# Fitting a nanobody to the helices of TnpV

The site considered here, on the transposon-encoded protein TnpV from Lachnospiraceae, poses a problem of mixed chemistry. Its helices display leucine, isoleucine and tryptophan side chains close to many charged and polar ones. A binder has to cover the greasy parts while leaving the polar groups with a partner or with access to water.

Target sequence: MAGITGIQYREVDGLQYPVLEGTMSEETVMATLGKYGRMAARDLQENDPDRYGMMLLSGMLLPKMQEVQEQAETLHEEIAEKLVQAWMAQDNVNPYDTMKMTGLRTQAEMEAEEEVIREVIHQMR

Starting binder, a nanobody of 123 residues: QVQLVESGGGLVQAGGSLRLSCAASESLSNLVSMGWFRQAPGPEREFVATINLIIDTLYYRNSVKGRFTISRDNAKNTVYLQMNNMKPEDTAVYYCAASRHLPVDDPDLFEYWGQGTQVTVSS

Predicted structure:
Amino acid sequence: MAGITGIQYREVDGLQYPVLEGTMSEETVMATLGKYGRMAARDLQENDPDRYGMMLLSGMLLPKMQEVQEQAETLHEEIAEKLVQAWMAQDNVNPYDTMKMTGLRTQAEMEAEEEVIREVIHQMR
Amino acid sequence: QVQLVESGGGLVQAGGSLRLSCAASESLSNLVSMGWFRQAPGPEREFVATINLIIDTLYYRNSVKGRFTISRDNAKNTVYLQMNNMKPEDTAVYYCAASRHLPVDDPDLFEYWGQGTQVTVSS
Repeated sequence: MAGITGIQYREVDGLQYPVLEGTMSEETVMATLGKYGRMAARDLQENDPDRYGMMLLSGMLLPKMQEVQEQAETLHEEIAEKLVQAWMAQDNVNPYDTMKMTGLRTQAEMEAEEEVIREVIHQMR
Repeated sequence: QVQLVESGGGLVQAGGSLRLSCAASESLSNLVSMGWFRQAPGPEREFVATINLIIDTLYYRNSVKGRFTISRDNAKNTVYLQMNNMKPEDTAVYYCAASRHLPVDDPDLFEYWGQGTQVTVSS
């Protein structure tokens, strides 16, 4: 596409913005993101809707939220693994006890998520 | 049971500095969160600064940001609070706290506590 072939507009907060040809719809962006990417996008939309709208219309929302998603997923894995290791050592959990290990992992995933939301998602604010 | 021993408290003039130390009885790798709370006259311990020992994320009460710094030394199993530009309202008993979970600033969620060290800032 060498130039402007058609300009469509969408309304954001009462204002009209041109939709760039080839950009993904908001629905497609959200369907493409994973859990943390969608959390990041919704948090940005709530706390800086003008920036959210500009990023969506320019085609930058998806790649930027994917960057945040990757940071969040990396941090989540690091925290959860370290929690499991610390609690296994603290409680002398037999690593072959599948039921106890599953319980530790489930708790670690919950606590890791809380911390990732604080440290990655809410830090965009 | 983790034991925490504070040191470094004392008297300092306004604008001065102190460094608090908190030595843990076991490796910091077995703990997840550690930090400092303080109590002036009154019933509640006030959040000052904590560190997420897993990822080295630092948390500060707003009134101490830029003046206080939390840090750690894994070889000594110790966490420090460097307090600069101290003010009379910083006067309190400072308590070290630790957890095997990730509380950030809620003293009710920390399970291990030191006995406290007095810090007094004179005008």

Every structure and binding outcome below comes from computational prediction, and none has been measured. Residues are numbered sequentially along each chain, without an antibody numbering scheme. Each variant is built on and compared with the template, meaning the best design so far, which is initially the starting nanobody.

## CDR2 and the hydrophobic patch

We begin with Ile54→Tyr. This CDR2 isoleucine rests against the target's Ile79, Lys82 and Leu83, and its backbone forms a hydrogen bond with Lys82. The change is expected to weaken binding, and the template stays. No reliable docked arrangement emerges, so there are no new contacts to inspect. A large, rigid ring may simply fit poorly where a compact aliphatic group sat.

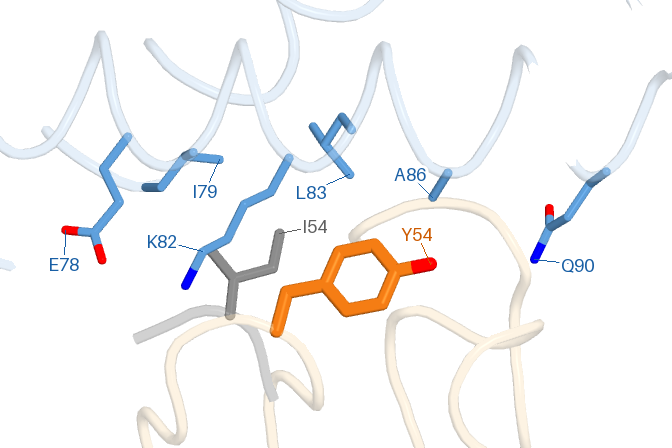
Ile54→Tyr near target Ile79, Lys82 and Leu83, with the old side chain in gray, the new one in orange and target residues in blue. In every panel, a dashed line is a polar contact in that particular model; only those that persist from model to model count as bonds in the text.

Ile54→Gly removes the side chain that lies against those same target residues. The model indicates impaired binding, again without a trustworthy placement, and isoleucine stays. Glycine offers no side chain to bury and makes the loop more flexible, either of which could be costly. Taken with tyrosine, it suggests a preference for intermediate size.

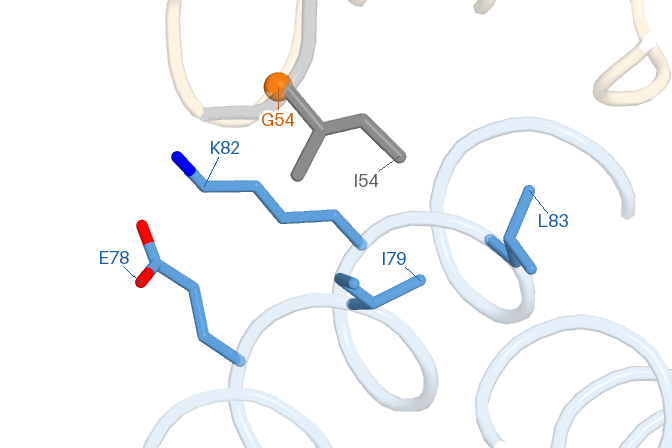
Ile54→Gly, laid onto the earlier design's pose, with target Glu78, Ile79, Lys82 and Leu83.

## CDR3 and its partners in the other loops

Val32→Leu + His101→Asn alters two loops. In CDR1, Val32 touches the target's Leu83, while His101 in CDR3 lies against target Trp87 and Glu111 and hydrogen-bonds to the latter. Introducing the pair lowers predicted affinity, and neither change is kept. The complex is too uncertain to read. Leucine might crowd Leu83, or asparagine might cover less surface than the histidine ring, but a paired change cannot tell us which matters.

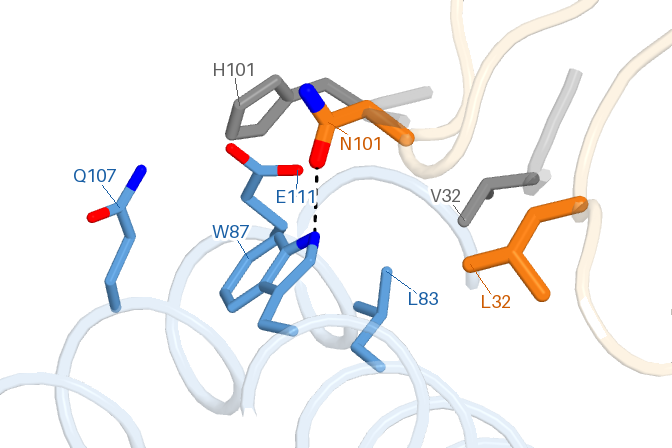
Val32→Leu + His101→Asn, with target Leu83, Trp87, Gln107 and Glu111.

Leu109→Ala shortens a CDR3 residue that has no consistent contact with the target. Where this change is made, modelled affinity is roughly preserved, and the template stays. Alanine also remains clear of the target, which probably explains the tolerance. Elsewhere, the binder's Arg100 gains a salt bridge to target Asp91, a reminder that a new contact need not bring a better prediction.

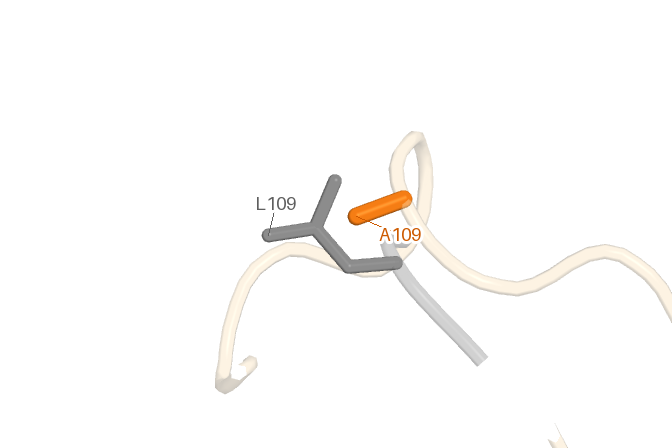
Leu109→Ala, with no target residue close enough to be drawn.

Arg100→His + Leu102→Arg acts on the contacting stretch of CDR3. Arg100 hydrogen-bonds to target Trp87 through its backbone, and both touches and hydrogen-bonds to target Gln90. Leu102 leans on target Glu115. The prediction is a decline from the template, so the pair is dropped. The model cannot place this variant with confidence. An arginine near Glu115 looks attractive on paper, but charge pairing needs suitable geometry, and histidine's shorter reach at position 100 could equally be responsible.

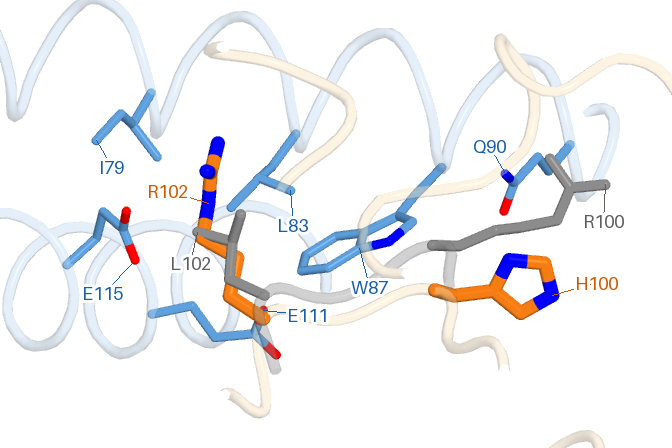
Arg100→His + Leu102→Arg, with target residues including Trp87, Gln90, Glu111 and Glu115.

Tyr59→Phe + His101→Phe changes two hydrogen-bonding rings. In CDR2, Tyr59 bonds to target Glu115 and Glu119 and touches Arg118, while His101 bonds to Glu111 and touches Trp87. This variant is computed to bind more weakly than the template and is set aside. It yields no dependable structure. Phenylalanine cannot donate a side-chain hydrogen bond, so acidic target groups may lose their partners, although the cost cannot be assigned to either position.

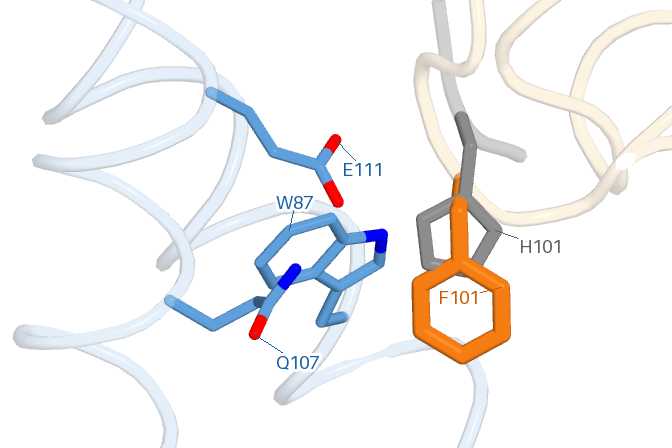
The His101→Phe change, with target Trp87, Gln107 and Glu111.

Asp106→Asn removes a negative charge from a CDR3 position that makes no lasting target contact. It is expected to leave binding about as it is, and the template stays. Asparagine finds no partner either. Even with an acidic target, removing this charge appears to matter little, perhaps because it lies away from the contact surface.

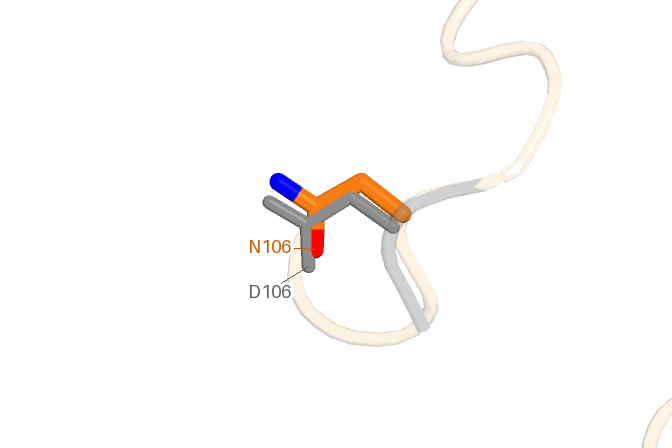
Asp106→Asn, with no target residue near enough to show.

Arg100→Leu replaces the arginine that engages target Trp87 and Gln90, this time on its own. The model indicates improved binding, and this variant becomes the template. Leucine keeps the backbone bond to Trp87 and nestles against both Trp87 and Gln90. Its side chain cannot hydrogen-bond to Gln90, but the binder's Gln1 and Tyr112 now do. Nonpolar contact with the tryptophan, together with these substitute partners, plausibly accounts for the gain.

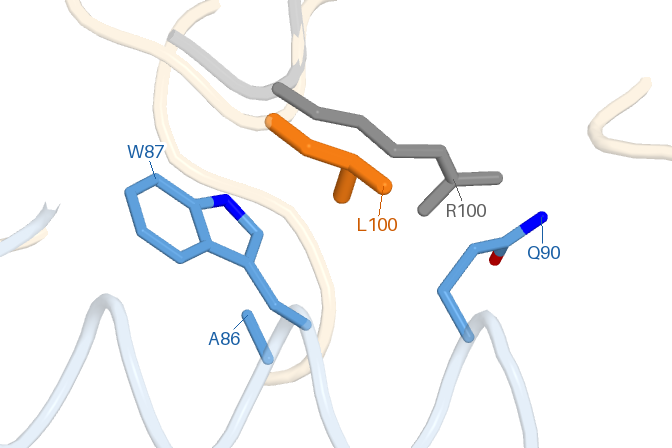
Arg100→Leu, with target Ala86, Trp87 and Gln90.

## CDR2 from Ile79 to Glu119

Ile54→Met + Thr57→His changes two CDR2 residues. In the current template, Ile54 contacts target Glu78, Ile79, Lys82 and Leu83, and Thr57 touches target Glu119. Introducing the pair sharply lowers predicted affinity, so both are discarded. No credible bound arrangement is found. Flexible methionine may fill the patch less well than a branched side chain, or histidine may be too bulky at position 57. Neither is tested alone.

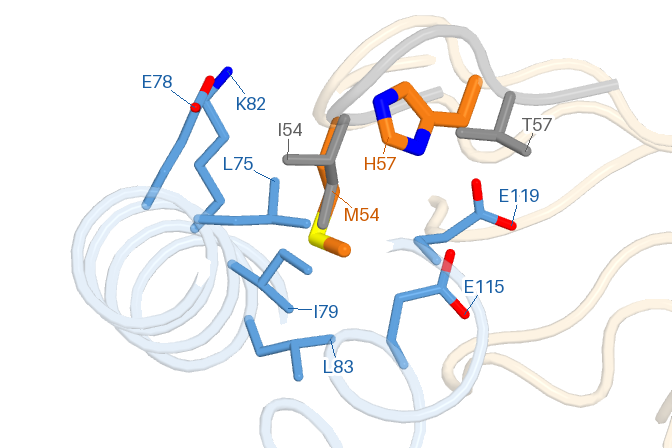
Ile54→Met + Thr57→His, with target residues including Ile79, Lys82, Leu83 and Glu119.

## The edge around Trp87 and Gln90

Glu26→Gln + Leu100→Arg neutralizes a CDR1 residue that only grazes target Gln90, and restores arginine where leucine lies against Trp87 and Gln90. With both changes made, modelled affinity climbs, and this becomes the template. Arg100 keeps the backbone bond and side-chain contact with Trp87, hydrogen-bonds to Gln90 and forms a salt bridge with target Asp91. The backbone of the binder's Asn30 also bonds to Gln90. Meanwhile, the Gln1 bond disappears, as does the packing of Tyr59 against Glu119 and of His101 against Trp87.

This template differs from the starting nanobody only by Glu26→Gln, so that change accounts for its predicted advantage over the start. Gln26 still just brushes Gln90, which suggests an indirect effect, perhaps less repulsion from the acidic target or a shift in CDR1.

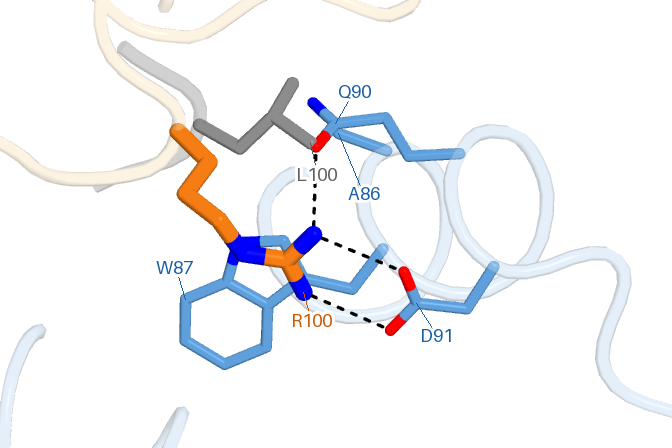
The Leu100→Arg change, with target Ala86, Trp87, Gln90 and Asp91.

Ser29→Arg enlarges a CDR1 residue that makes only glancing contact with target Ala86. The prediction is an improvement over the template, and Arg29 is carried forward. The arginine has no persistent target partner, so contacts do not explain the result. Long-range attraction to the acidic target is one possibility, though the indifference to Asp106→Asn argues against net charge alone.

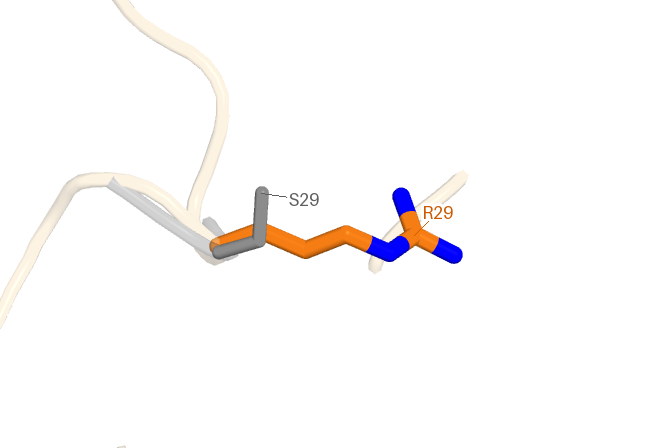
Ser29→Arg, with no target residue within drawing range.

Arg100→Ser shortens the side chain that now reaches target Trp87, Gln90 and Asp91. This variant is computed to bind far more weakly than the template, and arginine stays. Of the contacts at this position, only the backbone bond to Trp87 survives. The binder's His101 regains contact with Trp87, while its Asn30 loses contact with target Ala89. Since uncharged leucine served well earlier, the likely problem is that serine is too small to cover this surface and cannot offer a salt bridge in compensation.

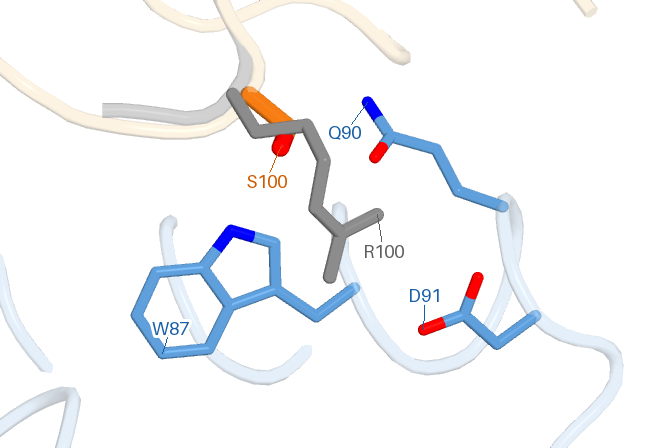
Arg100→Ser, with target Trp87, Gln90 and Asp91.

## Around Glu115 and Leu83

Leu102→Trp puts a large aromatic group where the binder's leucine leans on target Glu115. It is expected to weaken binding greatly and is not kept. The model offers no convincing placement. Crowding is a reasonable guess, and it would also fit the earlier pair that put arginine here.

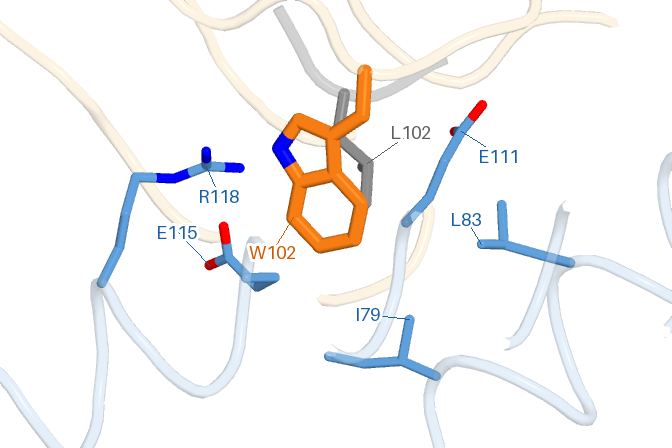
Leu102→Trp, with target Ile79, Leu83, Glu111, Glu115 and Arg118.

Ile54→Leu moves the branch point of a side chain that currently touches target Ile79 and Lys82, with a backbone bond to Lys82. The model indicates improved binding, and this variant becomes the template. Leucine preserves both kinds of contact with Lys82 and touches Leu83 in place of Ile79. The two isomers have essentially the same size, so the gain probably reflects shape. A medium, branched aliphatic group is also what the tyrosine, glycine and methionine variants all lacked.

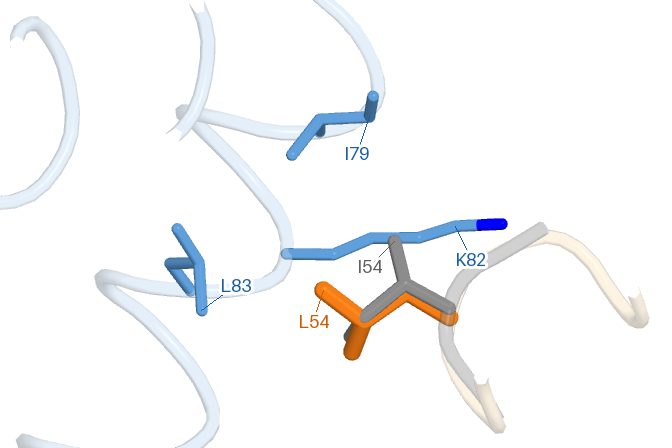
Ile54→Leu, with target Ile79, Lys82 and Leu83.

Val32→Thr swaps a methyl group for a hydroxyl in the CDR1 residue that touches target Leu83. Introducing it lowers predicted affinity steeply, so valine stays. Threonine still touches Leu83. Elsewhere in the binder, Arg100 gains packing against Gln90 and Asn30 loses its contact with Ala89. The shapes are similar, so the likely cost is placing a hydroxyl against a hydrocarbon that cannot hydrogen-bond to it.

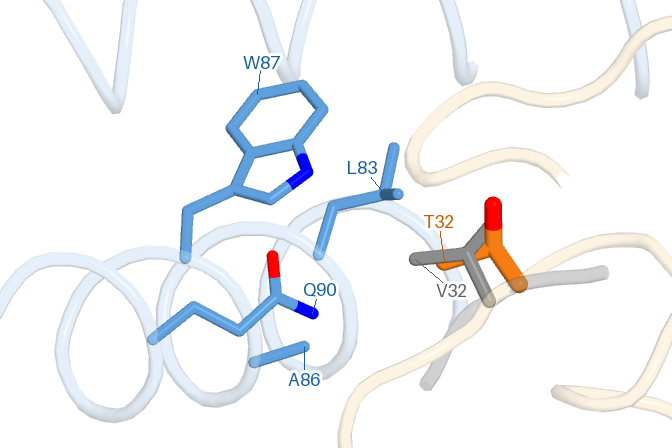
Val32→Thr, with target Leu83, Ala86, Trp87 and Gln90.

Tyr59→Asn removes the CDR2 ring whose hydroxyl bonds to target Glu115 and Glu119. Where this change is made, modelled affinity is about the same, and the template stays. Asparagine makes no regular target contact, so the tyrosine's bonds seem dispensable, perhaps because water replaces them easily. This casts suspicion on His101→Phe in the earlier phenylalanine pair, though Phe59 is never tested alone.

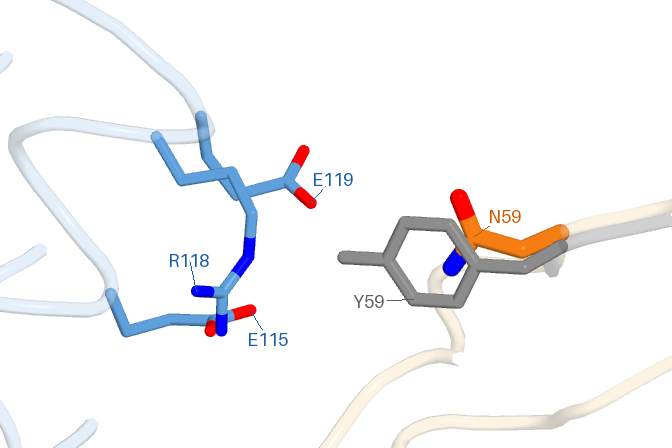
Tyr59→Asn, with target Glu115, Arg118 and Glu119.

## The assembled interface

The best design overall carries Glu26→Gln + Ser29→Arg + Ile54→Leu. It is predicted to bind far better than the starting nanobody, and its interface is modelled with confidence.

Final sequence: QVQLVESGGGLVQAGGSLRLSCAASQSLRNLVSMGWFRQAPGPEREFVATINLLIDTLYYRNSVKGRFTISRDNAKNTVYLQMNNMKPEDTAVYYCAASRHLPVDDPDLFEYWGQGTQVTVSS

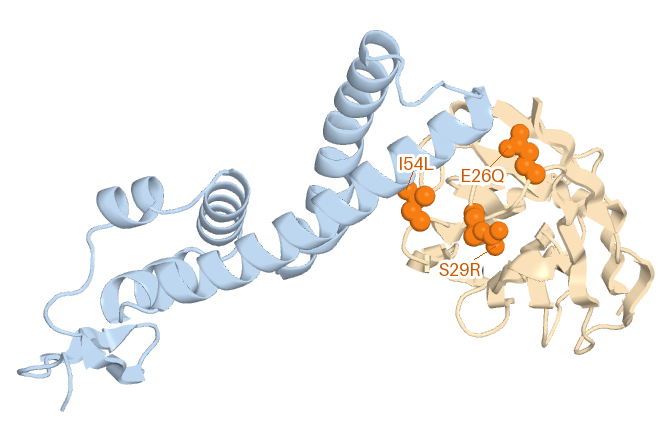
The whole final complex, with the target in pale blue, the binder in pale orange and the side chains that differ from the start as orange spheres.

## What this target asks of a binder

The predictions favor closely fitting aliphatic side chains over the target's Leu75, Ile79, Lys82 and Leu83, supplied by the binder's Val32, Leu54 and Ile55. Leucine is the best residue tried at position 54, and position 32 appears to need a nonpolar group. Position 100 favors a side chain large enough to lie against target Trp87. Leucine can serve, while the retained arginine also reaches Gln90 and Asp91, beside the binder's Asn30 at Ala89 and Gln90.

Along the target's acidic stretch, the binder's His101 bonds to Glu111, Asn52 and Leu102 engage Glu115, and Val104 touches Arg118. His101 seems worth keeping, although it is only changed in pairs, and Asn52, Ile55 and Val104 are never varied. At the margin, the predictions favor Gln26 and Arg29 in CDR1 for reasons that remain uncertain, and they tolerate Asn59, Asn106 and Ala109.

The changes they disfavor are large aromatics at binder positions 54 and 102, glycine at 54, serine at 100 and a hydroxyl at 32 facing the target's Leu83.